# Side-chain fit in a minibinder against a chalcone isomerase family protein

The site on this target, a chalcone isomerase family protein from Betaproteobacteria, posed two chemical problems side by side. Its strands and loops presented aromatic and aliphatic side chains, which a partner can shield from water, while the adjoining surface carried arginines and aspartates, whose charges are costly to bury without a polar partner. A helical minibinder of 63 residues had to meet both surfaces at once.

Target sequence: MKRWRLIPILLALVAGNVLALPDPVRAGRADWREWGSGEMTWFGFALYRATLWVSGQDDGVLREGVPLALALEYRRDIPGERIVRASVDEMRKLGATEAQLQGWEAEMRRVFPDVKKGDVLTGVLLPGQGARFFHQNRLLGDVTDAAFARTFFAIWLDPKTSAPDVRLALLRLKAD

Starting binder sequence: EEELKEQAKEIIKNASESDFIEKMIELAKSAPEDSPLSNEIIVIAALMPNVPEIKEALEELLA

This is the structural model for those sequences.
């Protein structure tokens, strides 16, 4: 089981910057809170740390229909082209149609930058409206498509995610 | 870095599809942590969906 992850994570908090939401996101709502976080790895190679932020009351229940933010702190340099391709492939696995993916790929290519180690990309899910993206505190742009936002966040949050350990950590869930 | 590049080319040319990922993992582990080429290998192998597409992207990188 994964008990060892807790000890190293606690020790790492002393050495690094605490991940925070972009200033414009925090200024928009006073009730943001960190829900959970997890490390995305590939055969032990770190890719990024993901942190889920939720708006609203924290009574232990994650509700639908409230704004979410997912902040990805990258652990290595990744070209934006590769981020877009990976997102398209994951959304296809989650059931997106090729017609949806064609348009969504164009939007992601417009918005997603190259990232360097230490960069934070933040996506904000605006329920029923779309997704808003930031690089550090800088607005990258909006994708005003509710189906895009739902499917994009599903990459990490859906039960069929390719990264089930990250999903469990983000959602405060335990392995079955 | 030149040695790493030649090893990557050899794996692309000679490894079977079933061995390819394992050999790329081993190559990436053998490289210095700050190697730019090792980073590109990891990113391509982690983010692309199958061995043929990984090979194609690596061939373009190493050309």
């Amino acid at each position: 089981m994964k008990r060892w992850r807790l000890i190293p994570i606690l020790l790492a908090l002393v050495a690094g910057n605490v991940l925070a939401l972009p200033d414009p996101v925090r200024a928009g709502r006073a009730d943001w809170r960190e829900w959970g976080s997890g490390e995305m790895t590939w055969f032990g190679f770190a890719l990024y740390r993901a942190t889920l932020w939720v708006s609203g009351q924290d009574d232990g229940v994650l509700r639908e229909g409230v704004p979410l933010a997912l902040a990805l702190e990258y652990r290595r340099d990744i070209p934006g082209e590769r981020i877009v391709r990976a997102s398209v492939d994951e959304m296809r696995k989650l059931g997106a149609t090729e017609a949806q993916l064609q348009g969504w790929e164009a939007e992601m290519r417009r918005v997603f930058p190259d990232v360097k180690k230490g960069d934070v990309l933040t996506g904000v899910l605006l329920p029923g409206q779309g997704a808003r993206f930031f690089h550090q505190n800088r607005l990258l742009g909006d994708v005003t498509d509710a189906a895009f936002a739902r499917t994009f966040f599903a990459i990490w949050l859906d039960p069929k995610t390719s990264a089930p350990d990250v999903r469990l950590a983000l959602l405060r869930l335990k392995a079955d | 870095e030149e040695e790493l590049k030649e090893q990557a080319k050899e794996i692309i040319k000679n490894a079977s599809e079933s061995d390819f990922i394992e050999k790329m993992i081993e190559l990436a582990k053998s490289a210095p942590e700050d190697s730019p080429l090792s980073n590109e290998i990891i990113v391509i192998a982690a983010l692309m969906p199958n061995v043929p597409e990984i090979k194609e992207a690596l061939e373009e990188l190493l050309a």

All structures and binding outcomes described here were predicted by computation, and none came from an assay.

In the starting model, Ile21, Ile25, Ala28 and Lys29 of binder helix 2 faced an aromatic patch formed by target Trp42, Phe43 and Phe45. Binder helix 3 lay between that patch and target Arg76, Ile78, Arg82 and Ala86. A script chose the mutations, and each candidate was built from and compared with the running best, initially the starting design.

## Candidate 1: p.Ala46Leu + p.Leu47Tyr

The pair p.Ala46Leu + p.Leu47Tyr was expected to hurt binding severely. In helix 3, binder Ala46 had rested against target Trp42 and Leu47, and the binder's own Leu47 against target Arg82 and Ala86. With both enlarged, the binder could not be placed reliably on the target. Crowding was a plausible cause, but there were no dependable new contacts to inspect.

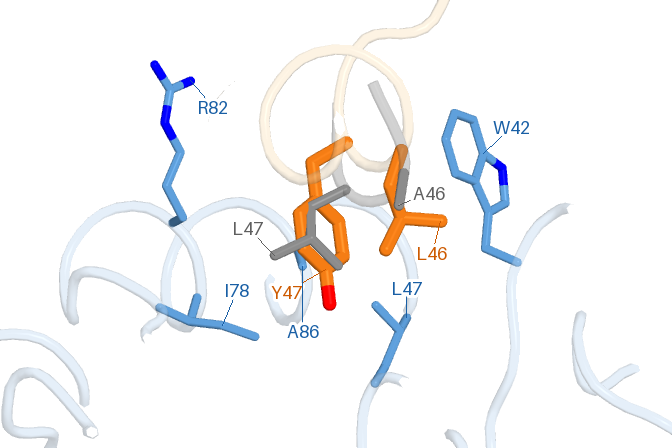
The p.Ala46Leu + p.Leu47Tyr sites, with old side chains in gray, new ones in orange, and target Trp42, Leu47, Arg82 and Ala86 in blue. These views use one predicted model apiece and draw its polar contacts as dashes; the text follows the consensus of the predictions, so the two can differ.

## Candidate 2: p.Ala45Val + p.Pro49Ser

Combining p.Ala45Val + p.Pro49Ser was also expected to hurt greatly. Binder Ala45 had nestled against target Trp42, which the larger valine only grazed. Loop residue 49 exchanged target Asp89 for Trp42, and binder Asn39 lost its packing against target Arg76. This suggested a shift of the whole binder, perhaps from the branched valine or the loss of proline's rigidity.

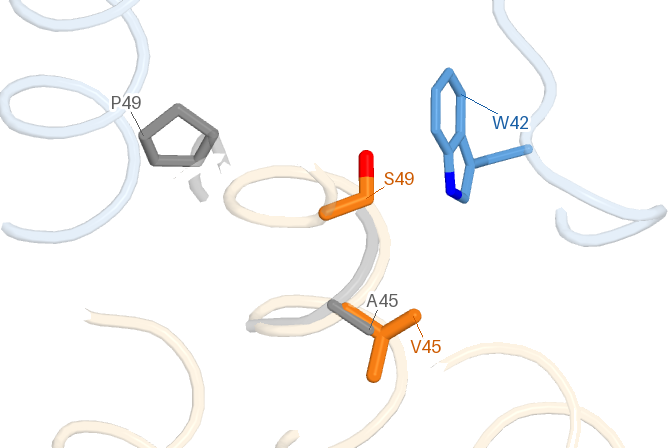
The p.Ala45Val + p.Pro49Ser sites near target Trp42, with the old binder superposed on the new pose.

## Candidate 3: p.Ile21Phe + p.Ile25Asn + p.Val43Leu

Together, p.Ile21Phe + p.Ile25Asn + p.Val43Leu were expected to hurt badly. Both helix 2 isoleucines had covered target Trp42, whereas their replacements reached only Phe43. Binder Leu43 kept target Arg76 and Ile78 but lost Arg82. Although binder Ile42 picked up target Trp42, binder Ala46 parted from target Leu47, and binder Leu47 from target Arg82, so the disturbance spanned both helices.

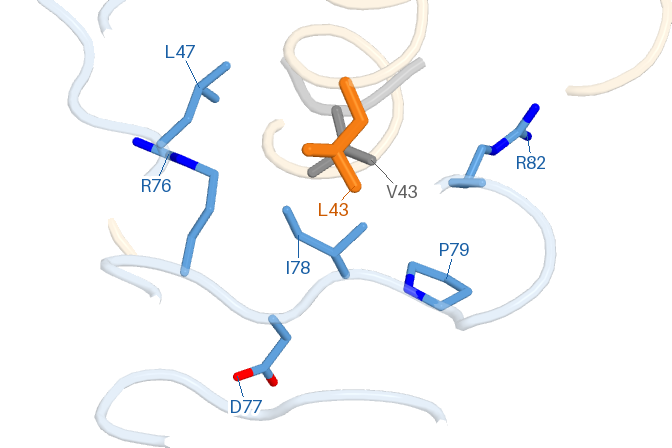
The p.Val43Leu site among target Arg76, Ile78 and Arg82.

## Candidate 4: p.Ala46Arg + p.Leu47Phe

The mutations p.Ala46Arg + p.Leu47Phe were expected to hurt severely. No trustworthy bound arrangement emerged to replace the one in which binder Ala46 met target Trp42 and Leu47, and binder Leu47 met target Arg82 and Ala86. As in candidate 1, the added bulk may have exceeded the room beneath helix 3, this time with a charge as well.

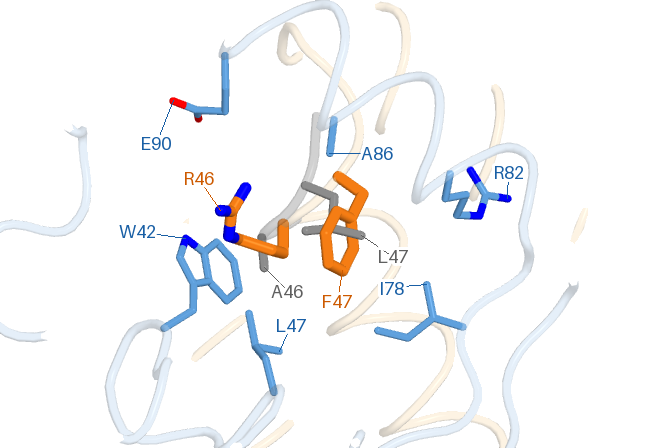
The p.Ala46Arg + p.Leu47Phe sites with target Trp42, Leu47, Arg82, Ala86 and Glu90.

## Candidate 5: p.Ile25Val + p.Ala28Leu

In helix 2, p.Ile25Val + p.Ala28Leu was expected to help. Binder Val25, one carbon smaller than isoleucine, retained target Trp42 and Phe43. Binder Leu28 kept alanine's contact with target Phe45 and also reached Trp42. Fuller nonpolar coverage of the rings was a reasonable explanation, although neither mutation was tested alone. Both were carried forward in the new running best.

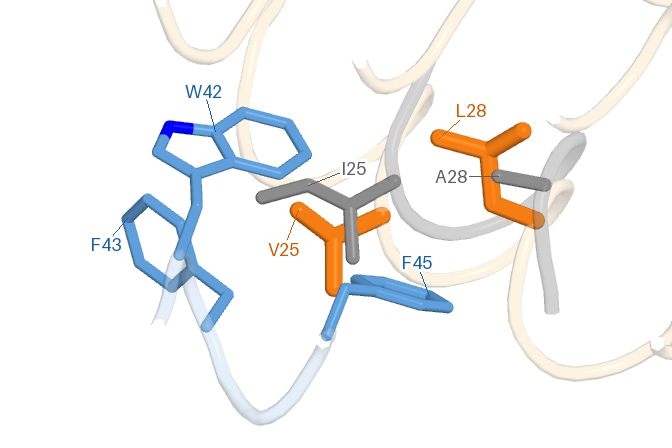
The p.Ile25Val + p.Ala28Leu sites beside target Trp42, Phe43 and Phe45.

## Candidate 6: p.Asn39Gly + p.Ala45Leu + p.Leu47Met

The helix 3 set p.Asn39Gly + p.Ala45Leu + p.Leu47Met was expected to hurt. Binder Asn39 had hydrogen-bonded to target Arg76 and the backbone of Asp77, whereas glycine merely brushed Arg76. Binder Leu45 still met target Trp42, and Met47 preserved the running best's contacts with target Ile78, Arg82 and Ala86. Elsewhere, binder Leu28 lost target Trp42 and binder Ile44 lost target Arg82, so looser packing may have compounded the missing hydrogen bonds.

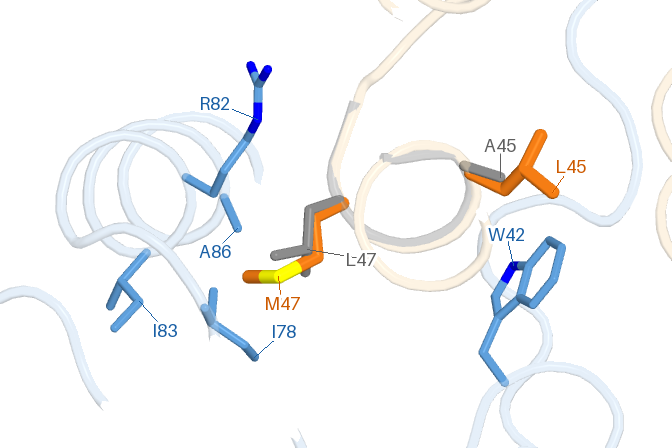
The p.Ala45Leu + p.Leu47Met sites with target Trp42, Ile78, Arg82 and Ala86, the old binder overlaid on the new pose.

## Candidate 7: p.Lys29Ile + p.Met48Phe

Introducing p.Lys29Ile + p.Met48Phe was expected to hurt greatly. Binder Lys29 had lain against target Phe45, while loop residue Met48 had only skimmed target Arg82 and Arg85. Both flexible chains gave way to stiffer hydrophobic groups, and the resulting complex was too uncertain for its contacts to explain the loss.

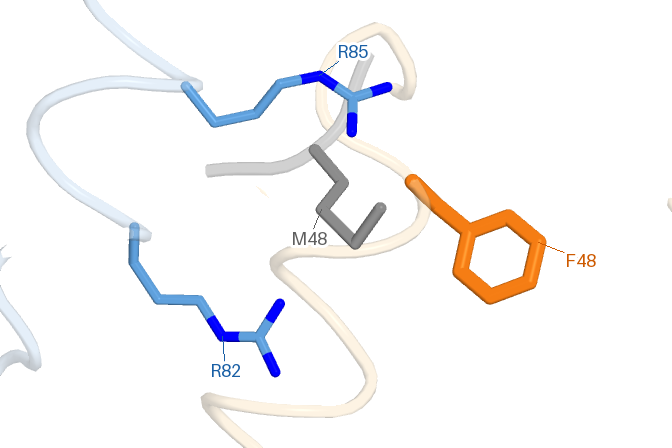
The p.Met48Phe site near target Arg82 and Arg85, with the variant superposed on the earlier design's pose.

## Candidate 8: p.Ala45Tyr + p.Ala46Trp

The aromatic pair p.Ala45Tyr + p.Ala46Trp was expected to hurt badly. Binder Tyr45 stayed on target Trp42, and Trp46 spread beyond target Trp42 and Leu47 to Met40, Tyr48 and Ile78. Binder Ile42 gained target Trp42, but binder Ile21 lost it, and binder Leu47 lost target Ile78. The large rings apparently made their new contacts at the expense of the surrounding fit.

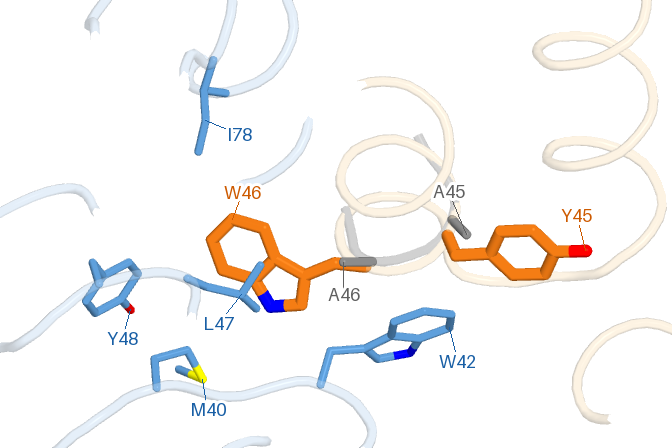
The p.Ala45Tyr + p.Ala46Trp sites among target Met40, Trp42, Leu47, Tyr48 and Ile78.

## Candidate 9: p.Lys29Asn + p.Leu47Ile + p.Ala57Arg

Taken together, p.Lys29Asn + p.Leu47Ile + p.Ala57Arg were expected to hurt. The shorter binder Asn29 scarcely reached target Phe45, and Ile47 kept target Arg82 and Ala86 but lost Ile78. In helix 4, Arg57 remained as marginal to target Arg82 as alanine had been. Binder Met48 settled against target Arg85, while binder Asn39 lost its hydrogen bond to target Arg76 and binder Pro49 left target Asp89. Several small losses may have accumulated.

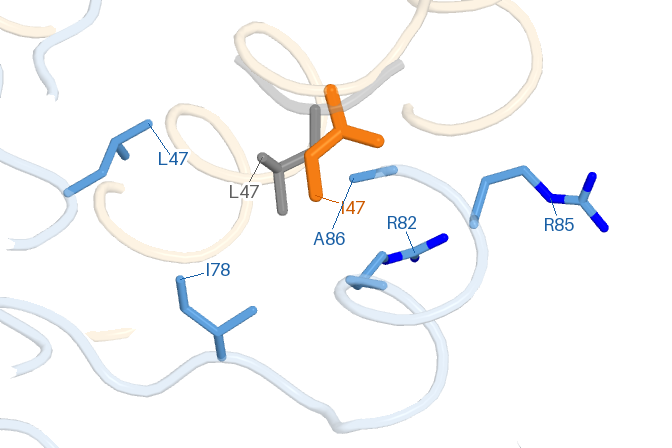
The p.Leu47Ile site with target Ile78, Arg82, Arg85 and Ala86.

## Candidate 10: p.Ala46Arg + p.Pro49Ser + p.Glu53Arg

The combination p.Ala46Arg + p.Pro49Ser + p.Glu53Arg was expected to hurt severely. Binder Arg46 kept alanine's partners, added target Met40 and hydrogen-bonded to the target backbone at Thr41 and Ser162. Binder Ser49 left target Asp89 for a glancing contact with Lys93, and the salt bridge from binder position 53 switched from target Arg85 to Asp89. Binder Lys29 and Leu47 lost target Phe45 and Ile78, respectively. The new polar bonds seemingly could not repay the disrupted packing.

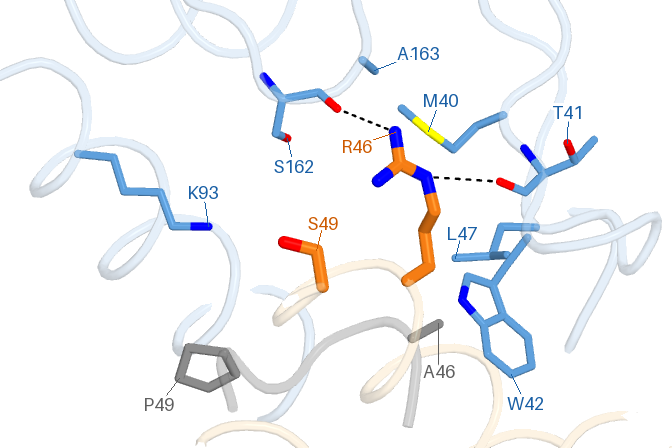
The p.Ala46Arg + p.Pro49Ser sites with target Met40, Thr41, Trp42, Lys93 and Ser162.

## Candidate 11: p.Glu1Asp + p.Lys29Arg + p.Ala45Ser

The set p.Glu1Asp + p.Lys29Arg + p.Ala45Ser was expected to help. Binder Arg29 stayed against target Phe45 and added a hydrogen bond to the backbone of target Phe43, a dual role suited to its long stem and polar tip. Binder Ser45 retained target Trp42, and residue 1 had no persistent partner before or after. The hydrogen bond was the visible difference, but this comparison could not assign it the credit. All three mutations entered the running best.

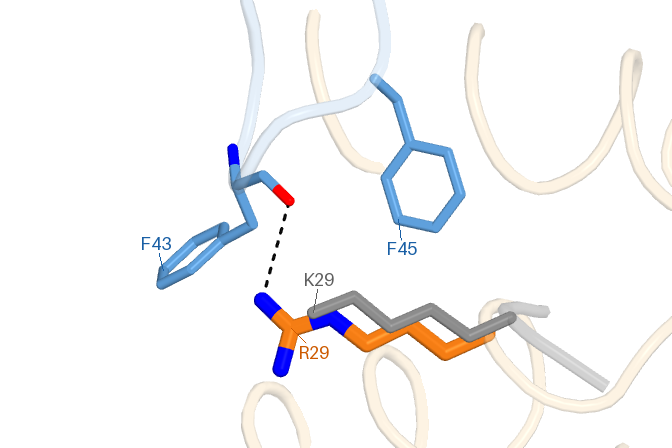
The p.Lys29Arg site beside target Phe43 and Phe45.

## Candidate 12: p.Glu53Ser + p.Glu59Lys

In helix 4, p.Glu53Ser + p.Glu59Lys was expected to make little difference, and the running best was retained. Serine abolished the salt bridge from binder Glu53 to target Arg85, while position 59 had no steady partner in either form. The bridge therefore appeared dispensable, as ion pairs exposed to water often are.

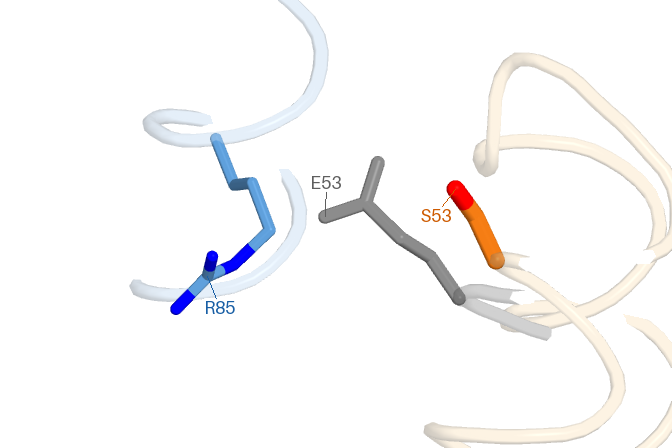
The p.Glu53Ser site and target Arg85.

## Candidate 13: p.Lys13Ala + p.Ala57Glu

The pair p.Lys13Ala + p.Ala57Glu was expected neither to help nor to hurt. Position 13, in helix 1, stayed outside the interface. Where alanine had hardly reached target Arg82, binder Glu57 lay against it and formed salt bridges with both it and target Arg85. Binder Glu53 lost its own bridge to Arg85, so one pairing may simply have replaced another.

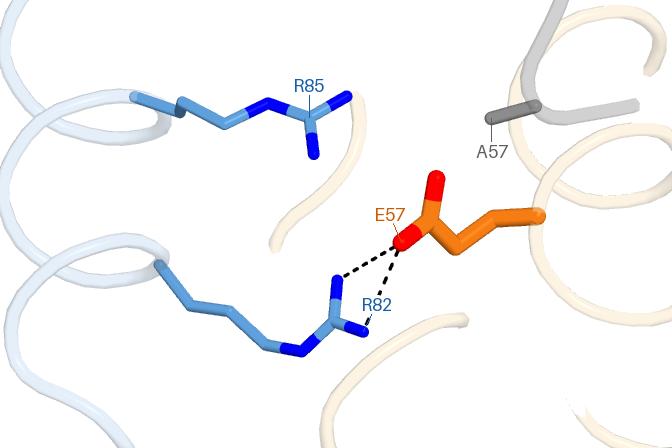
The p.Ala57Glu site with target Arg82 and Arg85.

## Candidate 14: p.Glu22Ser + p.Ala57Glu

No appreciable change was expected from p.Glu22Ser + p.Ala57Glu. Position 22, in helix 2, made no lasting target contact with either side chain. Binder Glu57 again paired with target Arg82 and Arg85 as the bridge from binder Glu53 disappeared, repeating the exchange alongside a different mutation.

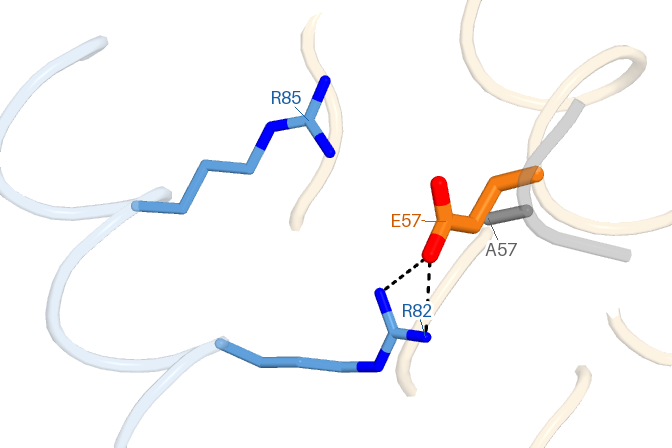
Target Arg82 and Arg85 beside the p.Ala57Glu site.

## Candidate 15: p.Ser38Ala + p.Pro52Lys + p.Ala57Glu

With p.Ser38Ala + p.Pro52Lys + p.Ala57Glu, predicted binding again stayed level. Binder positions 38 and 52, in helices 3 and 4, had no stable target partners before or after. Binder Glu57 once more engaged target Arg82 and took over Arg85 from binder Glu53. Having shown no net benefit in any of these combinations, it was not carried forward.

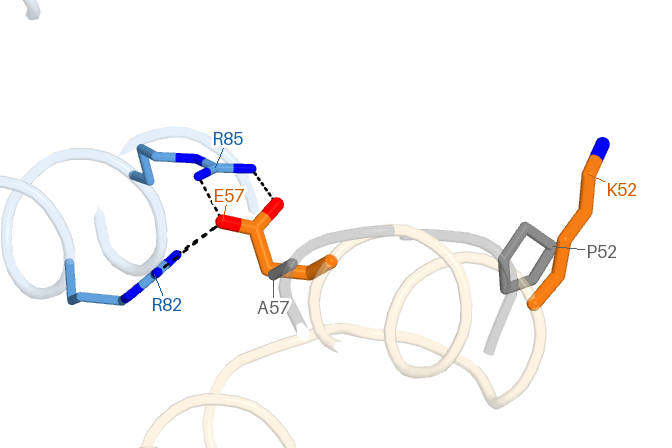
The p.Pro52Lys + p.Ala57Glu sites with target Arg82 and Arg85.

## Candidate 16: p.Arg29Lys + p.Ser45Ala

The reversions p.Arg29Lys + p.Ser45Ala were expected to be roughly neutral and were not adopted. Binder Lys29 kept target Phe45 but lacked the hydrogen bond to the Phe43 backbone, and binder Ala45 met target Trp42 as serine had. That bond thus seemed to contribute little. Only binder Asp1, which had no steady partner, distinguished this sequence from candidate 5, so the contacts left the gain in candidate 11 unexplained.

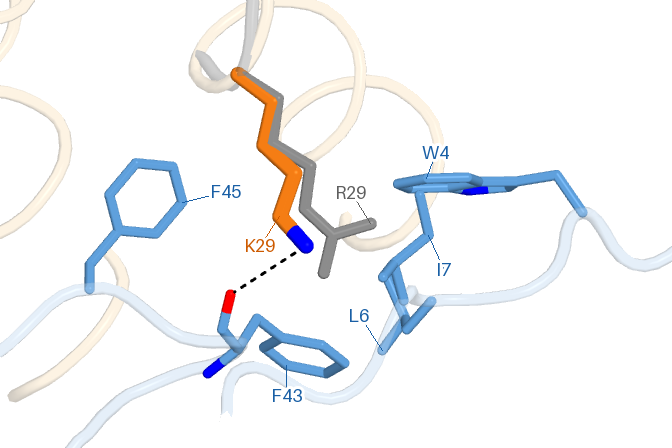
The p.Arg29Lys site near target Phe43 and Phe45, with the old binder superposed on the new pose.

## Candidate 17: p.Val25Tyr + p.Ile44Asp

Pairing p.Val25Tyr + p.Ile44Asp was expected to hurt greatly. Binder Tyr25 kept target Phe43 but moved from Trp42 to Phe45, while binder Arg29 lost its hold on both phenylalanines. Binder Asp44 remained against target Arg82 and added a salt bridge to it. Binder Met48 gained target Arg85, and binder Glu53 approached the similarly charged target Asp89. Crowding by tyrosine, the loss of a nonpolar side chain in helix 3 and charge repulsion could each have contributed.

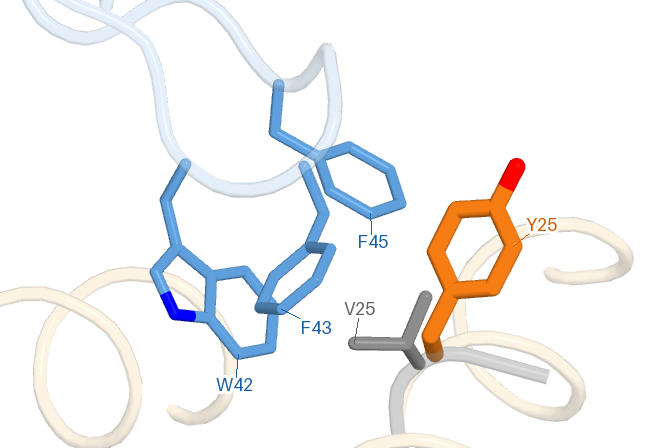
The p.Val25Tyr site among target Trp42, Phe43 and Phe45.

## Candidate 18: p.Met48Ile + p.Glu53Leu

Little effect was expected from p.Met48Ile + p.Glu53Leu. Binder Met48 had grazed target Arg82 and Arg85, and isoleucine grazed only the former. Binder Leu53 gave up the salt bridge to target Arg85 without finding another partner, further suggesting that this edge of the interface bore little of the load.

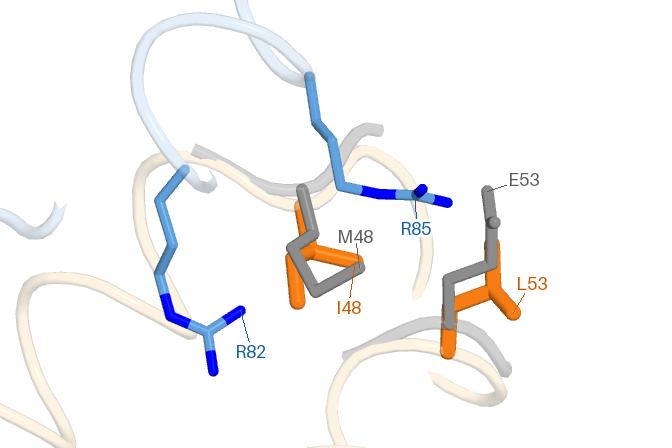
The p.Met48Ile + p.Glu53Leu sites with target Arg82 and Arg85.

## Candidate 19: p.Glu53Lys + p.Ala57Val

The mutations p.Glu53Lys + p.Ala57Val were expected to leave binding essentially unchanged. Binder Lys53 replaced the salt bridge with a positive charge near target Arg85, binder Val57 stayed at the fringe of target Arg82, and binder Met48 drew closer to Arg85. Even charge reversal was tolerated here, possibly because water screened the repulsion.

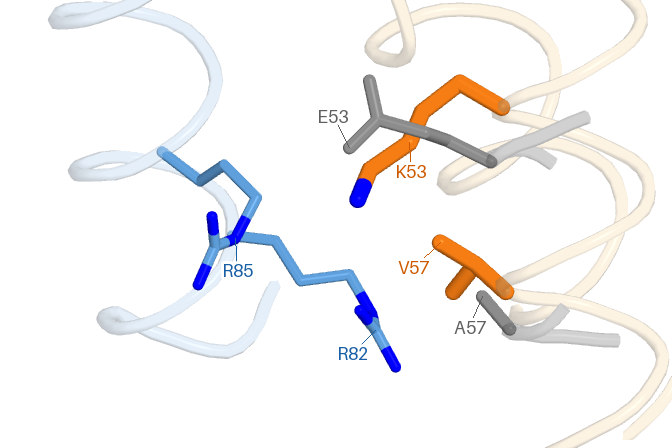
The p.Glu53Lys + p.Ala57Val sites near target Arg82 and Arg85.

## The design with p.Glu1Asp + p.Ile25Val + p.Ala28Leu + p.Lys29Arg + p.Ala45Ser

Candidate 11, which included the mutations of candidate 5, was the best overall. Its predicted binding was far better than that of the starting design, and its interface was modelled with confidence.

Final binder sequence: DEELKEQAKEIIKNASESDFIEKMVELLRSAPEDSPLSNEIIVISALMPNVPEIKEALEELLA

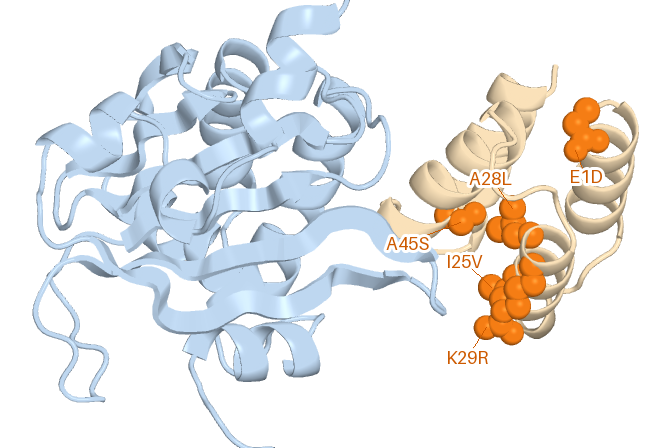
The whole final complex, with the target in pale blue, the binder in pale orange and side chains that differ from the start as orange spheres.

The predictions favored aliphatic coverage of target Trp42, Phe43 and Phe45 by binder Ile21, Val25 and Leu28, with a long arginine or lysine at position 29. In helix 3, they favored Asn39 as a hydrogen-bond partner for target Arg76, and nonpolar binder Ile42, Val43, Ile44 and Leu47 across target Phe45, Arg76, Ile78, Arg82 and Ala86. Binder Pro49 continued this surface to target Asp89. Small residues were preferred against target Trp42, namely alanine or serine at binder position 45 and alanine at 46.

Because mutations came in groups, these preferences remained inferences, and binder Ile42 was never varied. The predictions disfavored combinations that put bulky residues at binder positions 45 or 46, placed asparagine or tyrosine at 25, shortened residue 29, or replaced Asn39, Leu47 or Pro49. They were largely indifferent to salt bridges from helix 4, and favored keeping the close nonpolar fit of helices 2 and 3 over adding contacts that disturbed it.